Interviewer: The target is an importin N-terminal domain-containing protein, with this sequence: MPVGGYFENMSWFPDEDGIRQTLDLLHNSQSTDTNVQRVVHEKLNELNNVPDFNKYLAFILTNAGSESDSTRSLSGLILKNNLKSHFKRCPPELISYIKDGCLRCISDSSPMIRSIVGILITTIVTSDGIQNWPELLCNF

The starting binder is this nanobody: QVQLVETGGGLVQPGGSLRLSCTASGFDVSKYDMTWYRQAPGKQRELVAVIPANGDKSNYTDSVRGRFTISRDNTKNMVYLQMNSLKPEDTAVYYCNVNASSSWGQGTQVTVSS

Predicted complex (target, then binder):
């Protein structure tokens, strides 16, 4: 943490190890090996309520352009599940991070990514109300 | 228990059609995002189509758009993938998935060859 109040408002920044671990989990979730599937299921259950994990999922969906549409889409759908299940427990800064990423990606070049982002937008609006997201209204 | 069983694959000539079925048990297909994936030999599994639970328009990867249609039949608790104008590049094992889960069925083989 930077010393002094000036830098205390810095946004969350992804750690390369956190990105790699999340990507490994997403890739392993697609394994046909039932032992791998079980391990992944247990790990996801542990992580789904952790706010930083959900920021990694959002980062992969919205910023990891070198990753396949399948990996990015899976990340976004898991994030949607976590928001739908636990919206009240999500810190406001997590929700703000996700909203910003969604707005950047409503014009993503991939129609599949745009569709997944749309699912997230609908989930947030249903849970939080469109009045709490004025930036979305400006993009209609 | 959540179970997914894919059927309807087979050998077909280029330009042909197949309809894949996904029989779901342990959950109601109308309440969850349902997806089709495919995996060609030596490649990673890729997302092909999504039908969102929230009623949003279904969507497709670019290589199948206009040729494939995902749908569901709530009375039979089934999801379908209608595949038209099949190409050799569509050869893969096809899997359905529920709600982005890590649970997978055995898949169904589609082979497009002259």
């Amino acid at each position: 943490m930077p010393v002094g109040g000036y830098f205390e408002n810095m946004s969350w920044f992804p750690d390369e190890d956190g990105i790699r671990q999340t990507l490994d989990l997403l890739h392993n979730s697609q394994s046909t090996d039932t032992n791998v599937q079980r391990v992944v299921h247990e790990k996801l259950n542990e992580l789904n309520n952790v706010p930083d994990f959900n920021k990694y999922l959002a980062f992969i969906l919205t910023n990891a352009g070198s990753e396949s549409d399948s990996t990015r889409s899976l990340s976004g759908l898991i994030l949607k599940n976590n928001l739908k299940s636990h919206f009240k427990r999500c810190p406001p800064e997590l929700i703000s991070y996700i909203k910003d990423g969604c707005l950047r990606c409503i014009s993503d070049s991939s129609p599949m990514i745009r569709s997944i982002v749309g699912i997230l937008i609908t989930t947030i609006v249903t849970s939080d109300g469109i009045q709490n997201w004025p930036e979305l209204l400006c993009n209609f | 228990q959540v179970q997914l069983v894919e059927t309807g694959g087979g050998l077909v000539q280029p330009g042909g059609s197949l309809r894949l079925s996904c029989t779901a048990s342990g959950f109601d297909v109308s309440k969850y995002d349902m997806t089709w994936y495919r995996q060609a030999p030596g490649k990673q599994r890729e997302l092909v189509a999504v039908i969102p639970a929230n009623g949003d328009k279904s969507n497709y990867t670019d290589s199948v758009r206009g040729r494939f249609t995902i749908s569901r039949d709530n009375t039979k608790n089934m999801v379908y993938l209608q595949m038209n104008s099949l190409k050799p590049e569509d050869t893969a094992v096809y899997y359905c998935n529920v709600n982005a889960s890590s649970s997978w069925g055995q898949g169904t083989q589609v082979t497009v060859s002259s």

All structures and binding effects here are computed rather than measured.

Numbering each chain sequentially, does the binder mutation set D28→T/K31→R/K57→S/A100→G do anything to binding at all?

Designer: Yes, it is predicted to weaken it greatly. Binder D28, K31 and K57 start with little or no contact, while A100 in CDR3 rests against target L77. Glycine removes that methyl group and may loosen the loop, but no reliable pose emerges, and no single mutation can be blamed.

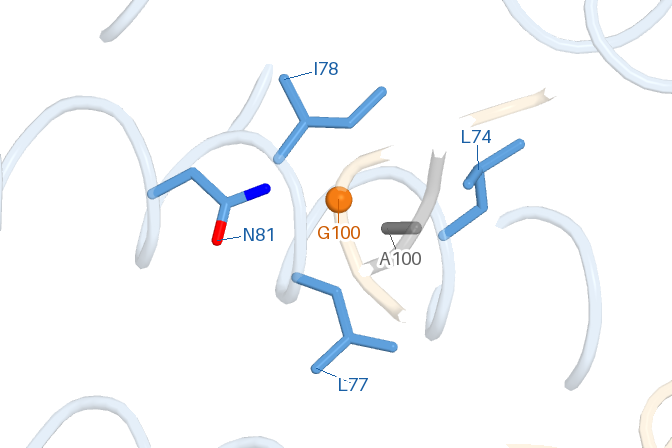
A100→G overlaid on the earlier pose near target L74, L77, I78 and N81, with the old side chain gray, the new orange and target residues blue. Only one of the repeated predictions is pictured each time, with dashes for its possible hydrogen bonds; the text goes by what most predictions agree on, which may be fewer bonds.

Interviewer: Does P52→T/K57→L/N59→S/S102→R show enhanced affinity over the incumbent, still the starting design?

Designer: No, predicted affinity is diminished. In the incumbent, P52 meets target I119, S102 meets target S29, and N59 hydrogen-bonds to the backbone of target P111. The candidate cannot be placed with confidence, so which contacts survive is unknown.

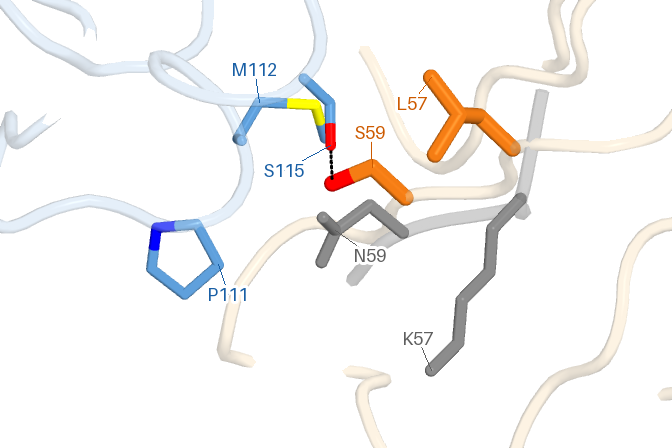
N59→S and K57→L beside target P111, M112 and S115.

Interviewer: Does P52→F bind the target less well than the incumbent?

Designer: No, it is predicted to bind far better and becomes the incumbent. Proline at this CDR2 position reaches only target I119, whereas phenylalanine also reaches L77, S115 and I116. Its broad ring probably covers a largely hydrophobic patch that proline leaves open.

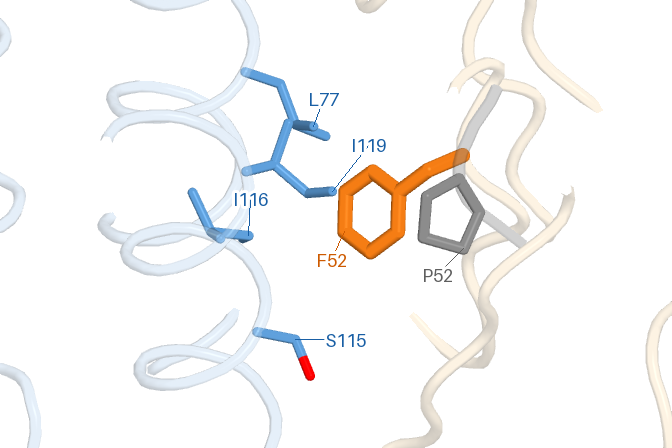
P52→F with target L77, S115, I116 and I119.

Interviewer: With F52 in place, does S102→Y affect binding at all?

Designer: Yes, it weakens modelled binding. Serine in CDR3 touches target S29 and V40 and hydrogen-bonds to the Q37 backbone. Tyrosine instead lies against target H41, L44 and I78 and bonds to N48. However, binder N99 loses its backbone hydrogen bond to target N81, suggesting that the bulk displaces the loop.

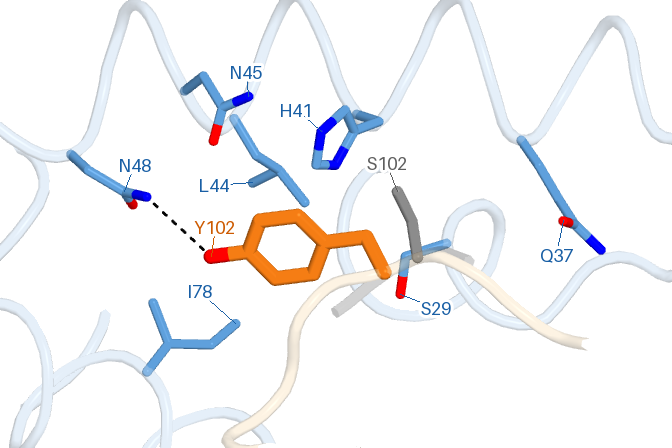
S102→Y among target S29, Q37, H41, L44, N48 and I78.

Interviewer: Does S102→Q enhance affinity over the incumbent?

Designer: No, computed affinity is diminished. Glutamine trades serine's contacts for target H41 and L44, and the same backbone bond from binder N99 disappears. A longer side chain seems disruptive here even when flexible and polar.

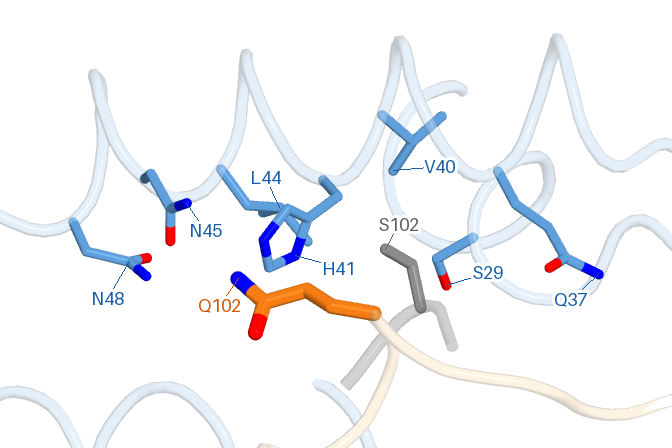
S102→Q among target S29, Q37, V40, H41 and L44.

Interviewer: Does S101→V bind less well?

Designer: Yes, less well in the prediction. Serine only grazes target S29, while valine nestles against L44 and I78 and makes a backbone hydrogen bond to H41. Yet binder N99 loses its backbone bond again, and A100 and S102 lose their packing on target L77 and S29. Those losses may outweigh the gain.

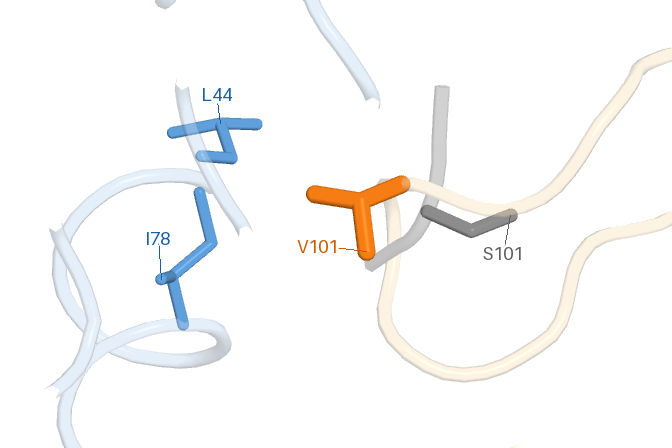
S101→V beside target L44 and I78.

Interviewer: Does F52→L do anything to binding?

Designer: Yes, it sharply weakens predicted binding, leaving no trustworthy pose. Leucine is also hydrophobic, so the patch around target I116 and I119 probably calls for phenylalanine's size and flat shape as well.

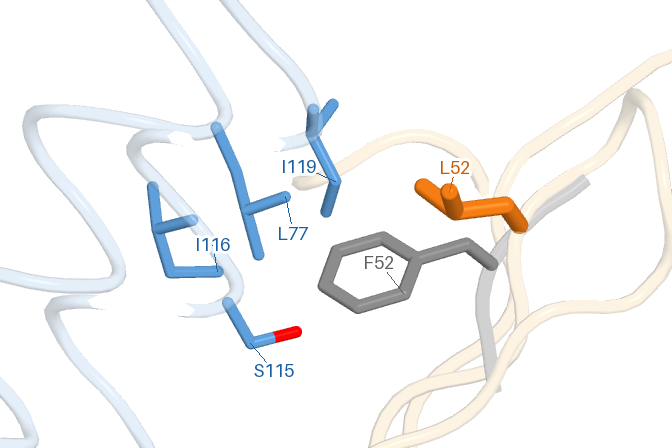
F52→L with target L77, S115, I116 and I119.

Interviewer: Does N59→Q show enhanced affinity?

Designer: Yes, predicted affinity is enhanced, and Q59 joins F52 in the incumbent's CDR2. Both amides touch target M112 and hydrogen-bond to S115. Glutamine replaces the bond to target P111's backbone with packing against that residue, so its extra methylene may fit this partly nonpolar surface better.

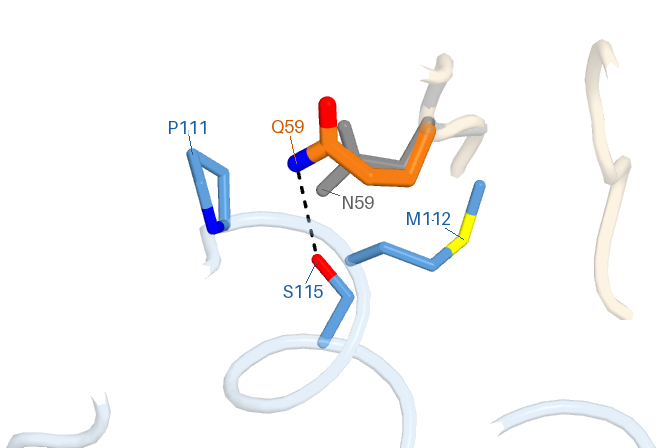
N59→Q with target P111, M112 and S115.

Interviewer: Does A100→L bind less well than this incumbent?

Designer: Yes, it is expected to bind far less well. Alanine sits against target L77, but leucine contacts I78 instead, and binder N99 loses its backbone bond to target N81. There may be too little room for leucine unless CDR3 shifts.

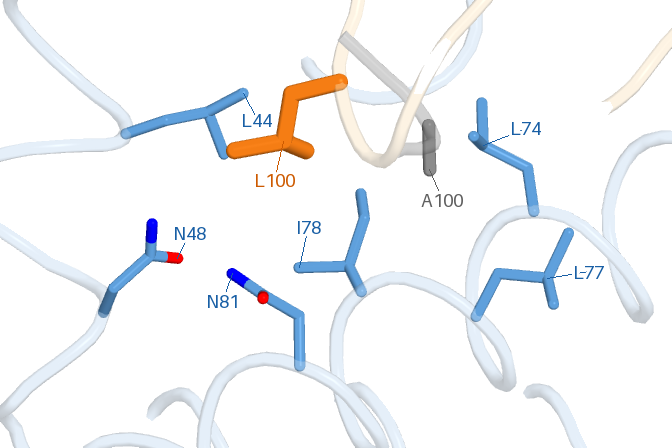
A100→L near target L74, L77, I78 and N81.

Interviewer: Does D33→E change binding at all?

Designer: Yes, it weakens computed binding. Glutamate preserves this CDR1 residue's salt bridge to target K80 but loses contact with target L77, as does binder F52. The charge is unchanged, so the extra length probably disturbs the fit.

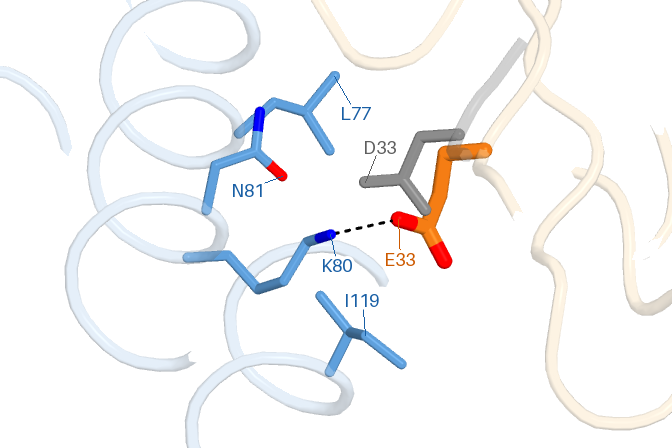
D33→E near target L77, K80, N81 and I119.

Interviewer: Does N54→R improve affinity over the incumbent?

Designer: No, predicted affinity is comparable, so N54 stays in CDR2. Its contact moves from target I119 to T122. Binder Q59 gains a bond to target P111's backbone while F52 loses target L77, and these changes may cancel.

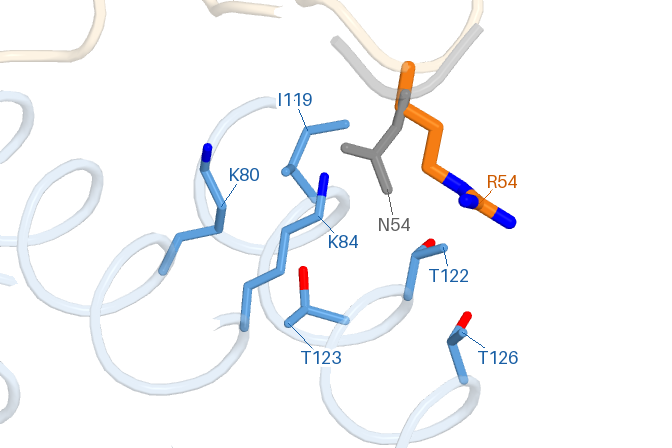
N54→R near target K80, K84, I119 and T122.

Interviewer: Does V50→D/F52→Y/S102→G/S103→D bind less well?

Designer: Yes, modelled binding is far poorer, and the nanobody sits differently. Where binder V50 meets target M112, D50 instead forms a salt bridge with target R104, and binder Y52 merely brushes target S107, D108 and S109. Added charge and polarity may suit the original hydrophobic patch poorly, though the mutations are not separated.

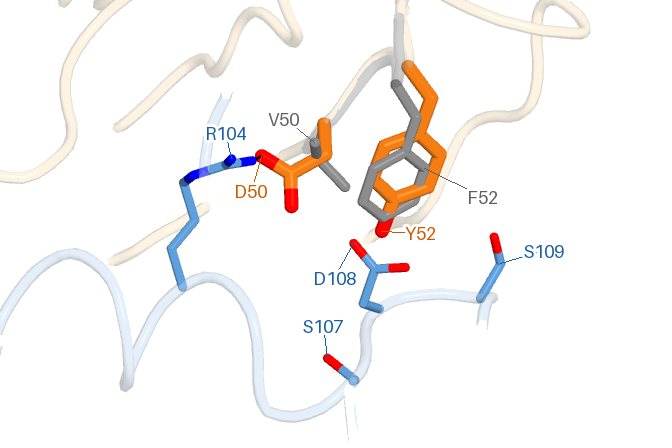
F52→Y and V50→D near target R104, S107, D108 and S109, with the old binder overlaid on the candidate's pose.

Interviewer: Does D33→K/N99→K/S101→D/S102→A do anything to binding?

Designer: Yes, predicted binding weakens greatly, with no dependable pose. Lysine at binder position 33 would face the like-charged target K80, and replacing binder N99 removes an amide that bonds to target N81. Either could contribute, as could the other mutations.

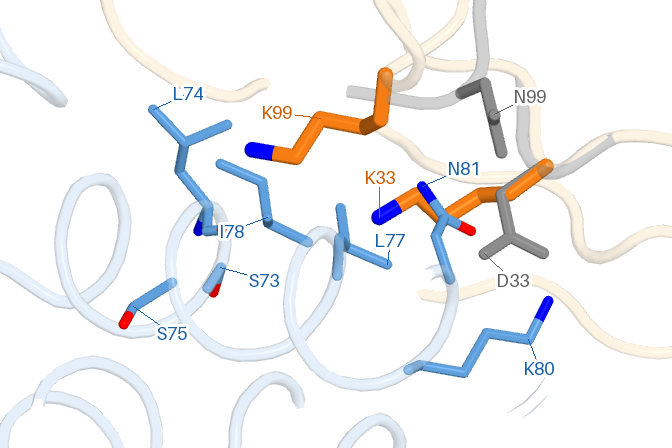
D33→K and N99→K overlaid on the earlier pose near target L77, I78, K80 and N81.

Interviewer: Does F52→T/N54→L/S102→E/S103→K show enhanced affinity?

Designer: No, expected affinity is greatly diminished, and the binder's placement is uncertain. Threonine is probably too small to replace the ring against target L77, I116 and I119. That fits the leucine result, although three other mutations come with it.

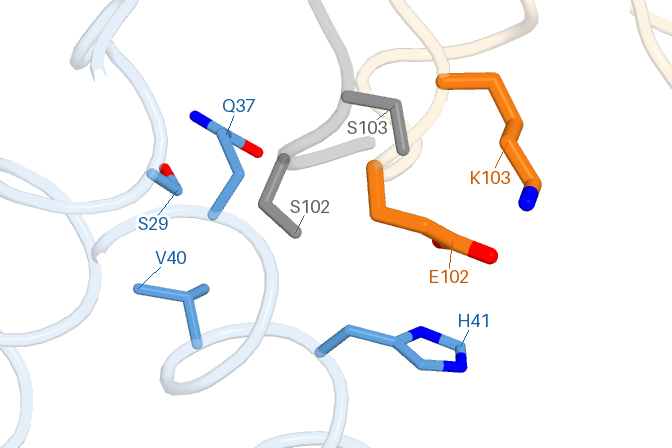
S102→E and S103→K near target S29, Q37, V40 and H41.

Interviewer: Does D33→G/F52→P/N54→S/Q59→T bind less well?

Designer: Yes, far less well by prediction, and no convincing pose appears. It removes the charge that pairs with target K80, the aromatic ring and the glutamine that meets target P111, M112 and S115. Several losses probably add up.

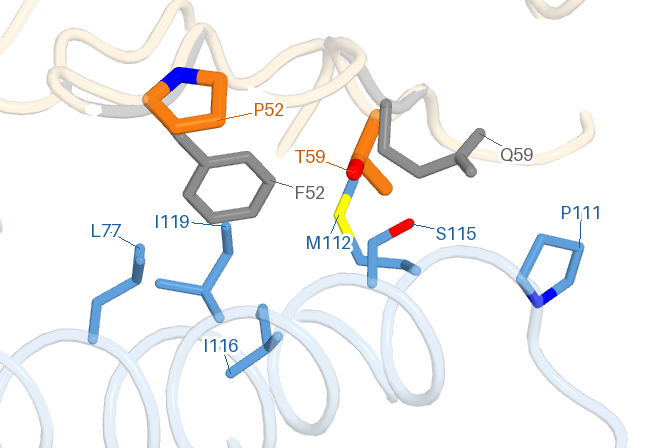
F52→P and Q59→T overlaid on the earlier pose near target L77, P111, M112, S115, I116 and I119.

Interviewer: Does T35→S/K57→R/S101→P/S102→T affect binding at all?

Designer: Yes, it strengthens predicted binding, and all four mutations enter the incumbent. Binder P101 rests on target H41 and N45, where serine only skims S29. Binder T102 exchanges serine's contacts for light touches, while positions 35 and 57 still make little or no contact.

Elsewhere, binder K31 gains a backbone bond to target K84, Y32 meets target N81 and V50 meets target L77. Binder N99 loses its side-chain bond but keeps its backbone one. Proline may steady CDR3, but its contribution is not isolated.

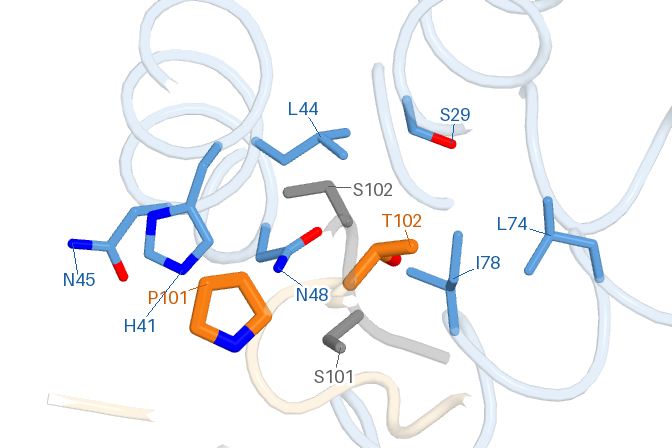
S102→T and S101→P among target S29, H41, L44, N45, L74 and I78.

Interviewer: Does D33→L enhance affinity over that incumbent?

Designer: No, computed affinity falls steeply, without a reliable pose. Leucine resembles aspartate in shape but cannot form the salt bridge with target K80, which suggests that the charge matters.

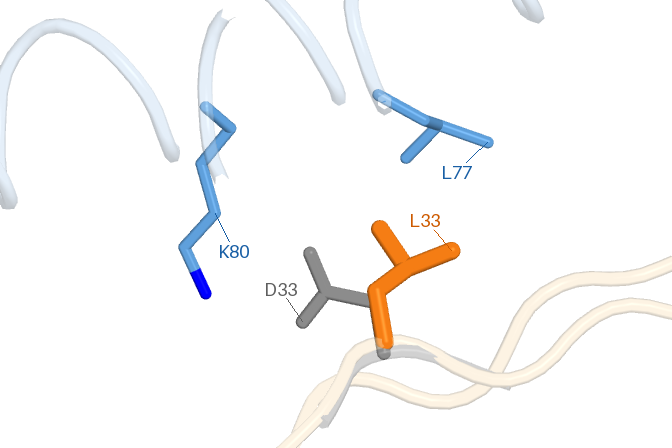
D33→L overlaid on the earlier pose beside target L77 and K80.

Interviewer: Does S35→T/V50→S/A100→G/S103→T bind less well?

Designer: Yes, it is predicted to bind far less well and cannot be placed securely. Of these binder residues, only V50 makes substantial contact, with target L77 and M112. Serine would reduce that hydrophobic cover, and glycine may loosen CDR3, but the cause remains unresolved.

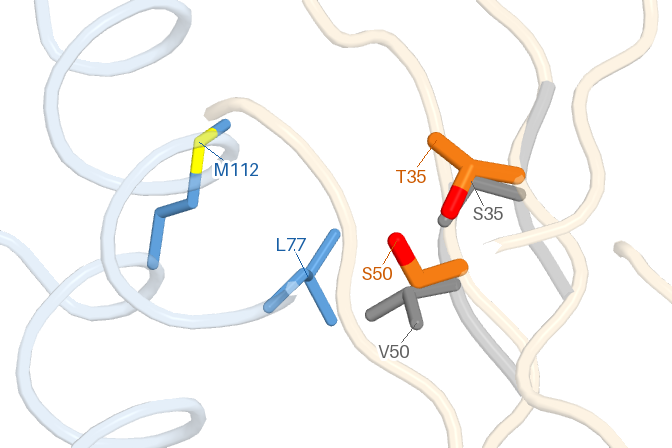
V50→S and S35→T beside target L77 and M112.

Interviewer: Which design comes out best overall?

Designer: The one carrying T35→S/P52→F/K57→R/N59→Q/S101→P/S102→T, predicted to bind far better than the start. Its sequence is: QVQLVETGGGLVQPGGSLRLSCTASGFDVSKYDMSWYRQAPGKQRELVAVIFANGDRSQYTDSVRGRFTISRDNTKNMVYLQMNSLKPEDTAVYYCNVNAPTSWGQGTQVTVSS

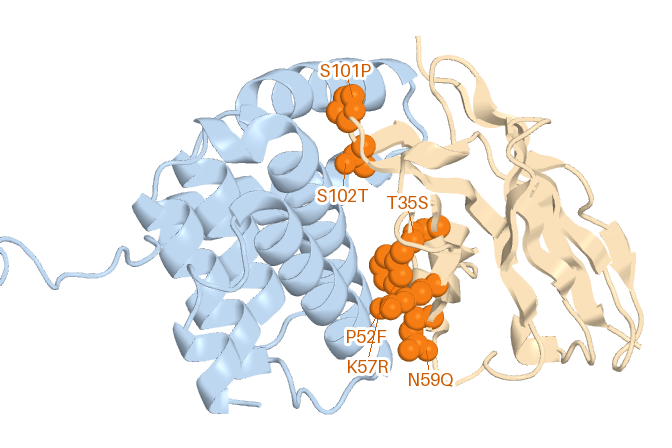
The whole final complex, with the target pale blue, the binder pale orange and side chains that differ from the start as orange spheres.

Interviewer: What does this target want from a binder?

Designer: The predictions favor a hydrophobic center, with phenylalanine at binder position 52 covering target L77, S115, I116 and I119, and V50 alongside. Around it, they favor a short acidic side chain at 33 for target K80 and glutamine at 59 for target P111, M112 and S115. Framework residues L47 and W104 also contact the target, though no candidate varies them.

In CDR3, they favor compact residues, with alanine at 100 and, as part of a combined change, proline at 101 and threonine at 102. They disfavor losing the ring at 52, removing the charge or adding length at 33, and putting bulky side chains at 100 or 102. Every single mutation that gains CDR3 contacts at the expense of binder N99's backbone bond to target N81 lowers predicted affinity, so a new contact should be weighed against what it displaces.